Nanobody variants against a DUF2493 domain-containing protein

The starting design is a nanobody (VHH) of 120 residues that sits across a helix and a neighbouring strand of its target, a DUF2493 domain-containing protein. All structures and outcomes here come from computed predictions, and none from measured binding.

Target sequence: MKLIVAGGRDFVNTQVMITVLMDLVEKGKIDPNPELVCGMARGADMLAYSLWANNKMPIHNFPANWDKYGKSAGYRRNQEMGEFADAAVCFWDGKSKGTKHMIDIMNRLNKPVYVVRY

Starting nanobody: QLQLVESGGGLVQAGGSLRLSCTASGFTSAMGWFRQGPGKEREFVASILVRSGRTYYADSVKGRFTISRDNAKNTLYLQMNSLKSEDTAVYYCAALRLDEDEGNIIIVYWGKGTRVTVSS

Structure prediction before any mutation:
């Protein structure tokens, strides 16, 4: 399973992320050994990156091309991630537009997205 | 909906021990403890997955605190040993519930908190 783990740039709690991910695994909602689909943003994205890297699990990086696309680069990256991934887990403060955009993409693609409101 | 009731807070001397309890009114799949010290943001303390019993701890409490659960009583525990003045906080029980009917939103339910004061 190719899994997006994304969220707010202020999300820093690794243990909350682990608890949520393992709870979803135990419920059979995500695979026990997913491959990370990472947007390389600060906060939740890089927290997940570190978690996957420390456990030597596969990572697919999707950095935004700010030089080429400017302000739309993050949105284009999110669309590419959504098309590549099978599901998403999003840590959302209820305000972040980038995180909402990722959630909206997964819903439009009719792919599972789990939204953790923090 | 889901209600969480904490108990067991109080005044304790540094180096002492205290046990917190939290009773949930319904099914949860993961539970945990958070705390908020004076002038600080709420921070993660520990969590437990109800089904497997796997536990996770903040570095600041690892080795001193133990989270556990009595599934028959639907009650979460936090055993706090070797208490320090920096452990002074309001401790909140938290529980996760996946709401599949509302777009797969993971809702965090909070208790009202129980005060722990560690005197030096």
């Amino acid at each position: 399973m190719k899994l997006i783990v994304a969220g707010g740039r202020d999300f820093v709690n690794t243990q909350v992320m682990i608890t949520v991910l393992m709870d979803l695994v135990e419920k059979g909602k995500i695979d026990p050994n997913p491959e990370l689909v990472c947007g390389m943003a600060r906060g939740a994205d890089m927290l997940a990156y570190s978690l996957w890297a420390n456990n030597k699990m596969p990572i697919h990086n999707f950095p935004a091309n700010w030089d080429k696309y400017g302000k739309s680069a993050g949105y284009r990256r999110n669309q590419e991630m959504g098309e590549f991934a099978d599901a998403a887990v999003c840590f959302w403060d209820g305000k972040s537009k980038g995180t909402k955009h990722m959630i909206d993409i997964m819903n439009r693609l009719n792919k599972p997205v789990y939204v953790v409101r923090y | 909906q889901l209600q969480l009731v904490e108990s067991g807070g109080g005044l304790v001397q540094a180096g002492g021990s205290l046990r917190l309890s939290c009773t949930a009114s319904g099914f949860t799949s993961a539970m945990g403890w958070f705390r908020q010290g004076p002038g600080k943001e709420r921070e993660f303390v520990a969590s437990i997955l109800v089904r497997s019993g796997r536990t996770y701890y903040a570095d600041s409490v690892k080795g001193r605190f133990t989270i556990s659960r009595d599934n028959a009583k639907n009650t979460l525990y936090l055993q706090m040993n070797s208490l320090k003045s920096e452990d002074t906080a309001v401790y909140y029980c938290a529980a996760l519930r996946l709401d599949e009917d509302e777009g797969n939103i993971i809702i965090v339910y909070w208790g009202k908190g129980t005060r722990v004061t560690v005197s030096s």

Residues are numbered sequentially along each chain, without an antibody numbering scheme. At the helix, binder S29, S47 and S52 hydrogen-bond to target side chains, while binder F34, F44, L49, Y56 and L96 supply nonpolar contact. At the strand, binder N104 and I106 pair their backbones with target V115. Each candidate makes one mutation in the reference, meaning the best design so far.

1. What does I107->T do, given that binder I107 has no lasting contact with the target? It is predicted to strengthen binding, and this candidate becomes the reference. The threonine only grazes target R117. Elsewhere, binder R51 and S52 gain contacts with target E26 and binder I106 meets target V20, while binder A30, F34 and S47 lose contacts along the helix. A small polar side chain may suit the neighbouring arginine better than isoleucine does, though so light a touch explains little.

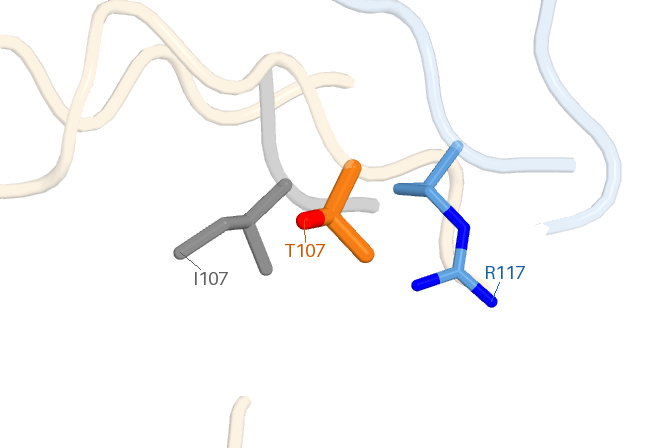
Binder I107->T beside target R117, with the old side chain gray, the new one orange and the target blue. In every panel, a dashed line is a polar contact in that particular model; the discussion ignores those that don't recur across predictions.

2. Binder L49 rests against M22, D23 and E26 of the target helix, so how does L49->Y fare? Predicted binding weakens, and the reference keeps leucine. The tyrosine retains those neighbours and hydrogen-bonds to the backbone of target T19. Around target E26, binder R54 forms a salt bridge, but the contacts just gained by binder R51 and S52 disappear. The larger ring may disturb the fit by more than its new bond repays.

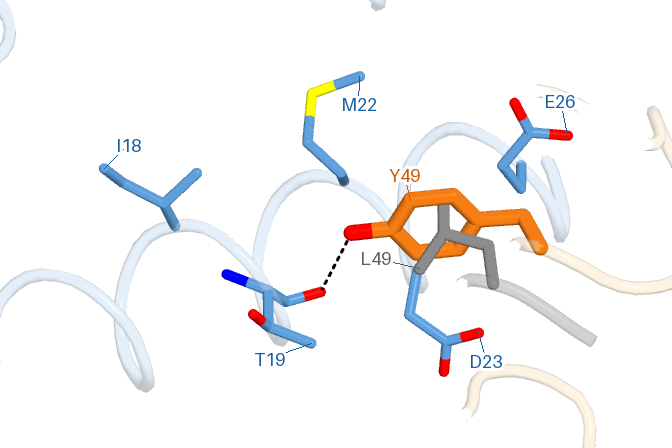
Binder L49->Y with target I18, T19, M22, D23 and E26.

3. What follows from A30->Q, where the binder's alanine only brushes target T19? The mutation is predicted to weaken binding greatly and is dropped. Glutamine lies against target D23, but binder S29 loses its hydrogen bond to that aspartate, and binder L49 loses contact with target M22 and D23. The longer side chain probably crowds its neighbours away from the helix.

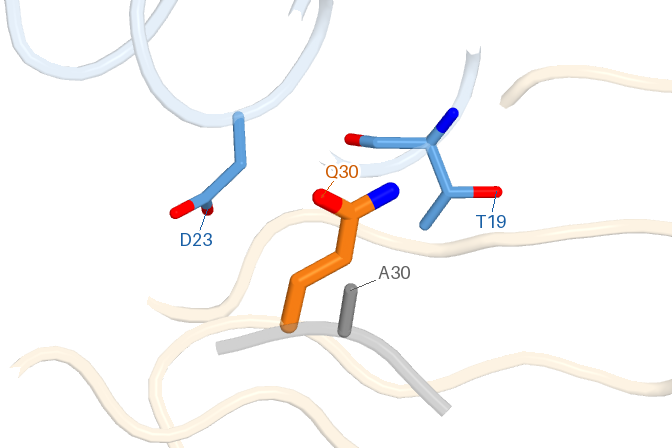
Binder A30->Q with target T19 and D23.

4. Binder S29 hydrogen-bonds to target D23 and K27; what happens with S29->K? Binding is predicted to weaken sharply, so serine stays. The binder's new lysine makes neither bond and lies against target K27, bringing positive charges together. The lost bonds and the repulsion are both likely to contribute.

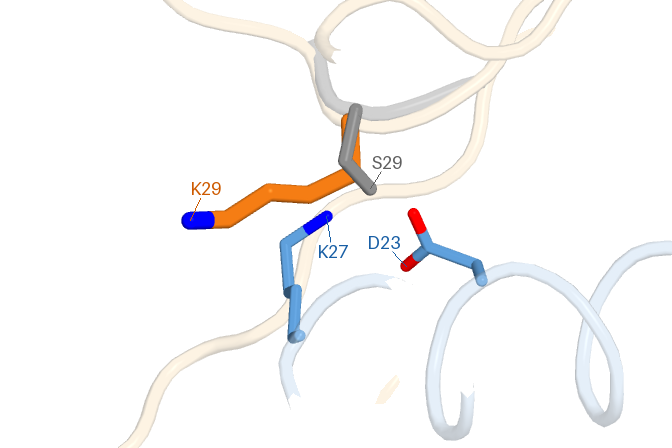
Binder S29->K with target D23 and K27.

5. How does L49->R compare with the binder leucine that touches target M22, D23 and E26? It is predicted to weaken binding, leaving the reference unchanged. Arginine contacts target T19 and E26 but leaves M22 and D23, and binder R51 also comes away from target E26. No new salt bridge appears despite the acidic neighbours. This patch seems better served by a compact nonpolar side chain than by a long one of opposite charge.

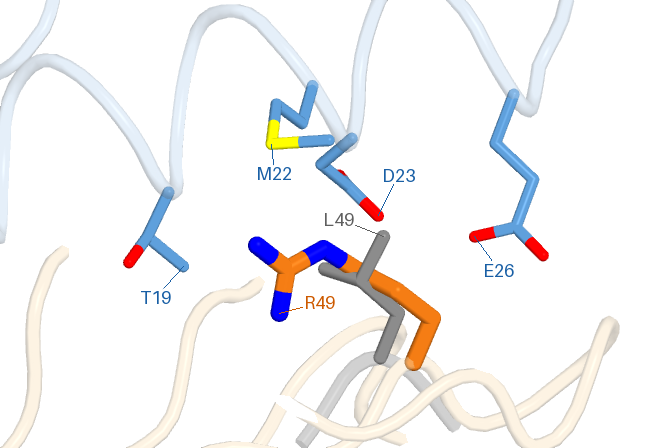
Binder L49->R with target T19, M22, D23 and E26.

6. What is the effect of S29->Y on the binder, whose serine bonds to target D23 and K27? The prediction is weaker binding, and the candidate is set aside. Tyrosine leans on target K27 without making the serine's hydrogen bonds. New contacts from binder A30 to target D23 and from binder R51 to target E26 do not make up the difference. Tyrosine also has a hydroxyl, but probably holds it too far from the backbone to do the same job.

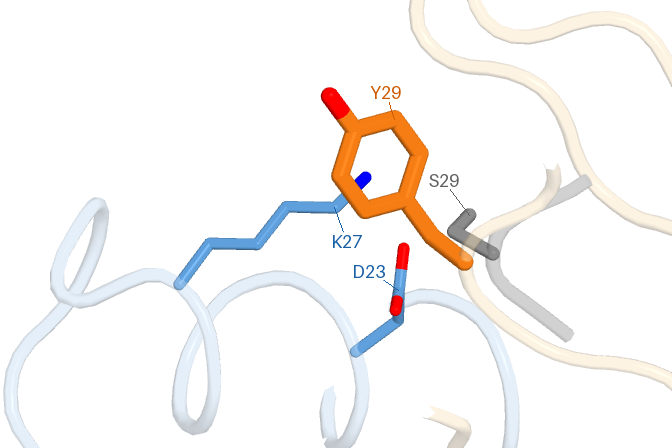
Binder S29->Y with target D23 and K27.

7. Binder G103 makes only glancing contact with target V113, so what comes of G103->P? Proline is predicted to strengthen binding and joins T107 in the reference. It has no persistent target contact itself, but binder V108 now pairs its backbone with target R117, and binder F34 and L98 reach target Q15 and K27, respectively. The losses are the bond from binder S29 to target K27, the salt bridge from binder E100 to target K29, and the contact of binder I106 with target V20. Proline restricts a backbone that glycine leaves flexible, which may hold the loop in a shape suited to longer strand pairing.

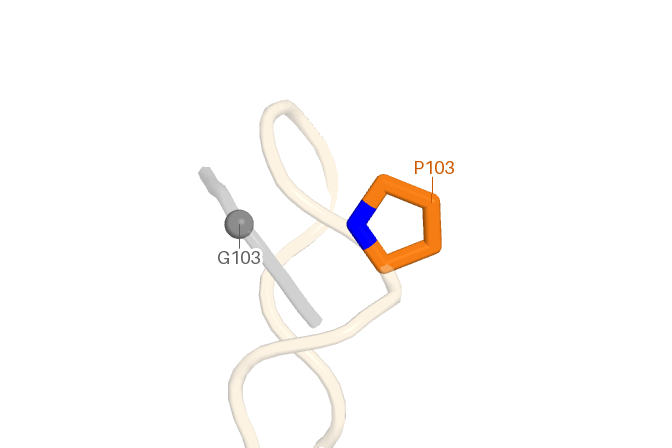
Binder G103->P, with the old binder laid onto the new pose and no target residue near enough to draw.

8. With binder S29 now bonded only to target D23, what does S29->G do? It is predicted to weaken binding by a large margin and is not kept. Glycine scarcely reaches target D23 and K27. Binder T28 and A30 gain backbone hydrogen bonds to the helix, while binder L49 loses target D23 and binder L98 loses target K27. Since glycine adds no bulk, the result suggests that the serine's hydroxyl matters in its own right.

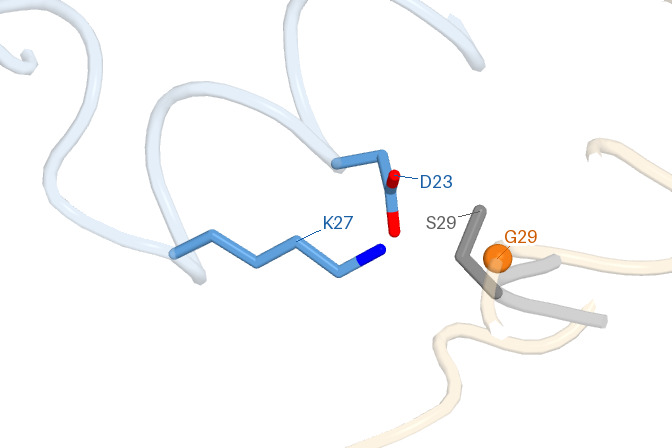
Binder S29->G with target D23 and K27.

9. Binder L96 sits against target T19 and V20; how does L96->F turn out? Predicted binding is much weaker, so leucine remains. Phenylalanine keeps those partners and adds target V16, which binder F34 also meets, and binder S29 regains its bond to target K27. These gains do not explain the outcome. One possibility is that the rigid ring fits the helix surface less comfortably than branched leucine.

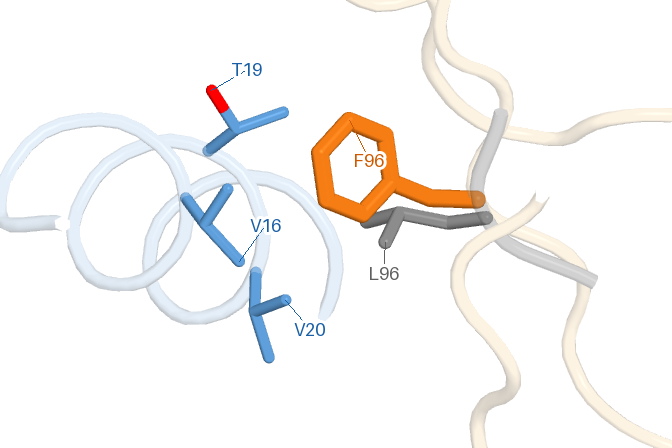
Binder L96->F with target V16, T19 and V20.

10. What about V108->I, at a binder residue whose backbone hydrogen-bonds to that of target R117? This mutation is predicted to weaken binding severely, and the reference retains valine. Isoleucine touches target V116, but the backbone bond is gone, as is the backbone bond between binder S52 and target E26. The extra carbon may push the binder strand out of position, showing how a side chain could matter even where the backbone makes the bond.

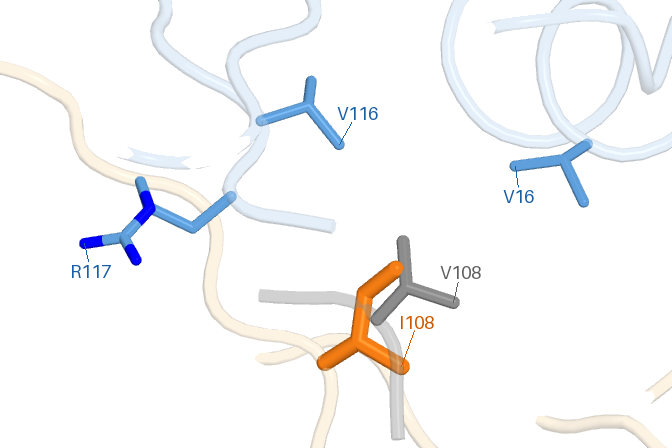
Binder V108->I with target V16, V116 and R117.

11. How does L49->Y behave now that the binder carries P103, with its leucine still against target M22, D23 and E26? A large weakening of binding is predicted, and the reference stands. Tyrosine touches the same residues plus target T19. Binder R54 again forms a salt bridge with target E26, and binder S52 again loses its backbone bond there. The repeated exchange suggests that the ring shifts the surrounding loop unfavorably.

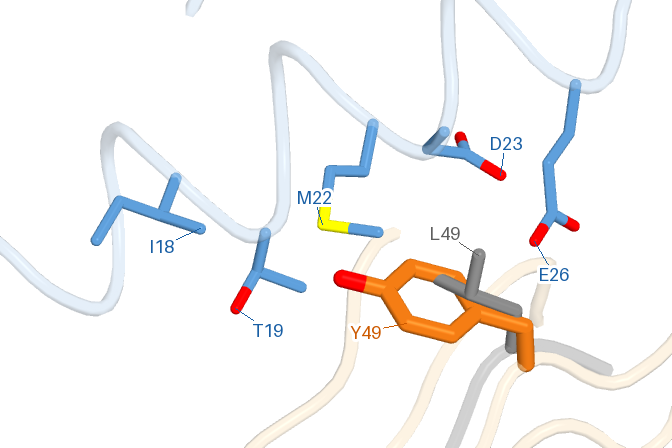
L49->Y in the P103 binder, with target I18, T19, M22, D23 and E26.

12. Binder E102 has no consistent partner on the target, so what does E102->D bring? It is predicted to strengthen binding, and the reference now carries D102, P103 and T107. Aspartate has no regular target contact either, while binder L98 loses target K27 and binder I106 loses target L24. The contacts offer no explanation, although the shorter side chain might favor a useful loop shape next to the proline.

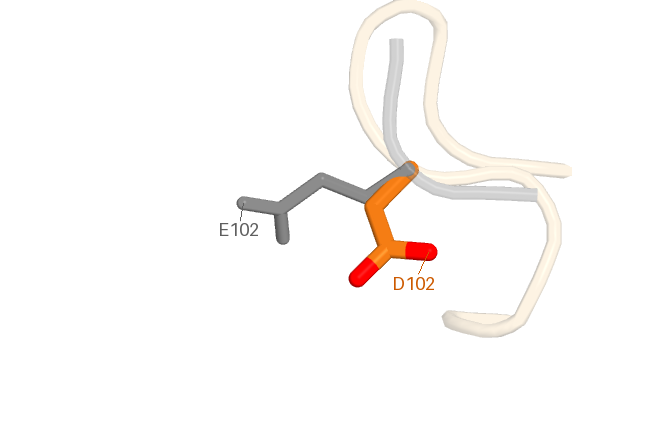
Binder E102->D, with no target residue near enough to draw.

13. What happens when S29->W replaces the binder serine bonded to target D23? Binding is predicted to weaken greatly, and the mutation is rejected. The modelled placement is too uncertain for new contacts to be described. Tryptophan may be hard to accommodate, and like lysine, tyrosine and glycine it lacks the short hydroxyl side chain that reaches the aspartate.

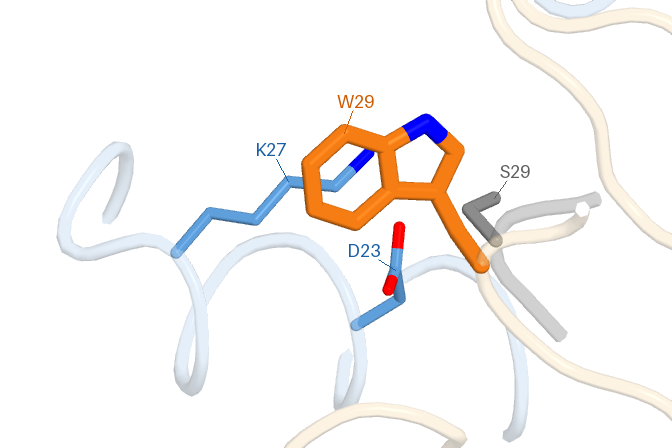
Binder S29->W with target D23 and K27.

14. Binder N104 lies against target Y114 and pairs its backbone with target V115; how does N104->M fare? Predicted binding is essentially unchanged, so the reference keeps asparagine. Methionine preserves those interactions and also touches target P112. The backbone bond, which either residue can supply, probably matters more here than the added nonpolar contact.

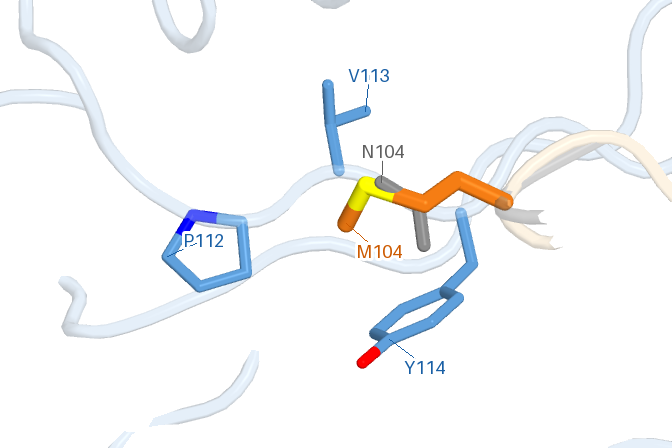
Binder N104->M with target P112, V113 and Y114.

15. With D102 in the binder, what does L49->Y do to the leucine's seat on target M22, D23 and E26? Once more it is predicted to weaken binding sharply and is not carried forward. Tyrosine keeps those contacts, touches target T19 and bonds to its backbone, and the salt bridge from binder R54 to target E26 returns. No contact is lost this time, so the missing bond of binder S52 cannot be the whole explanation for the earlier tyrosine results. A poorer fit of larger, more polar side chains would be consistent with both tyrosine and arginine.

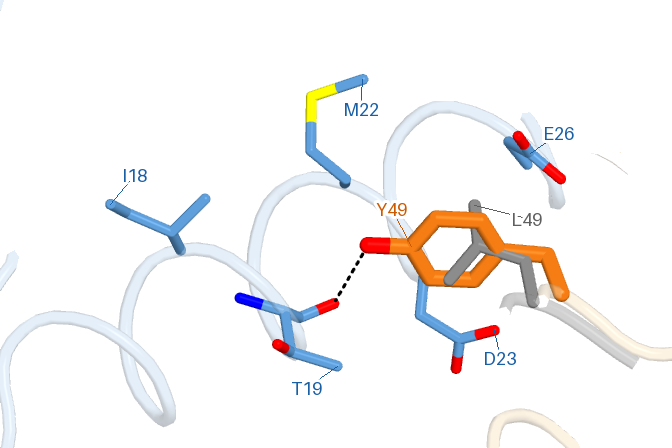
L49->Y in the D102 binder, with target I18, T19, M22, D23 and E26.

16. How does A30->Y play out, where the binder's alanine just skims target T19? The candidate is predicted to bind far more weakly, and alanine stays. No reliable arrangement of the complex emerges, so the ring's contacts are unknown. Together with the glutamine result, this points to little spare room between this position and the helix.

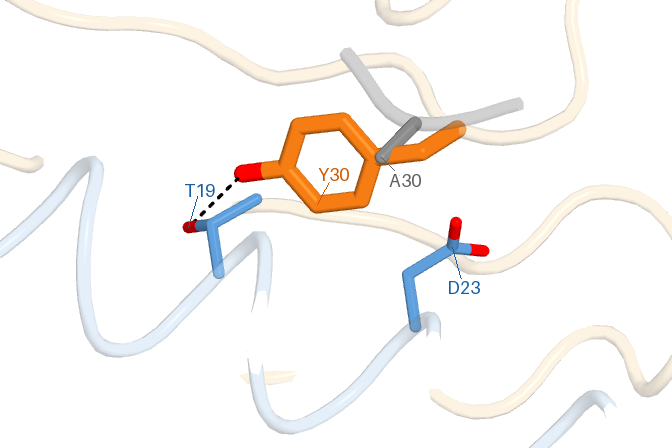
Binder A30->Y with target T19 and D23.

The best design overall is candidate 12, which combines E102->D, G103->P and I107->T. It is predicted to bind much more strongly than the starting design, and its interface is modelled with confidence.

Final nanobody: QLQLVESGGGLVQAGGSLRLSCTASGFTSAMGWFRQGPGKEREFVASILVRSGRTYYADSVKGRFTISRDNAKNTLYLQMNSLKSEDTAVYYCAALRLDEDDPNIITVYWGKGTRVTVSS

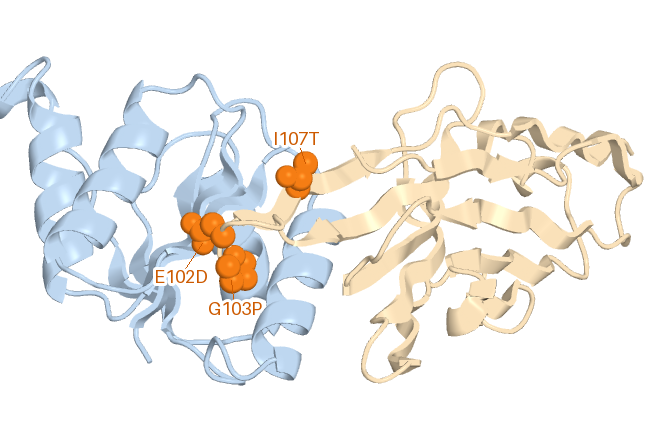
The whole final complex, with the target pale blue, the binder pale orange and the side chains that differ from the start as orange spheres.

Along the target helix, the predictions favor a close fit with modestly sized side chains at the positions varied. The binder does best with serine at 29 to hydrogen-bond to target D23, a small alanine at 30, leucine at 49 against target M22, D23 and E26, and leucine at 96 against target T19 and V20. Binder F34 and F44 also meet target Q15, and binder S52 bonds to target E26, though no candidate tests alternatives to them.

Along the target strand, the predictions favor backbone pairing of binder N104, I106 and V108 with target V115 and R117. In the binder, valine is preferred to isoleucine at 108, while 104 accepts asparagine or methionine. Threonine suits binder position 107, where it ends up against target R117, and aspartate at 102 and proline at 103 probably help through loop shape.

The predictions argue against replacing the binder's serine at 29, enlarging 30 or 108, putting tyrosine or arginine at 49, or putting phenylalanine at 96. Several of these mutations add contacts and are still predicted to weaken binding, so preserving the fit on the helix and the pairing along the strand appears to count for more than covering extra surface.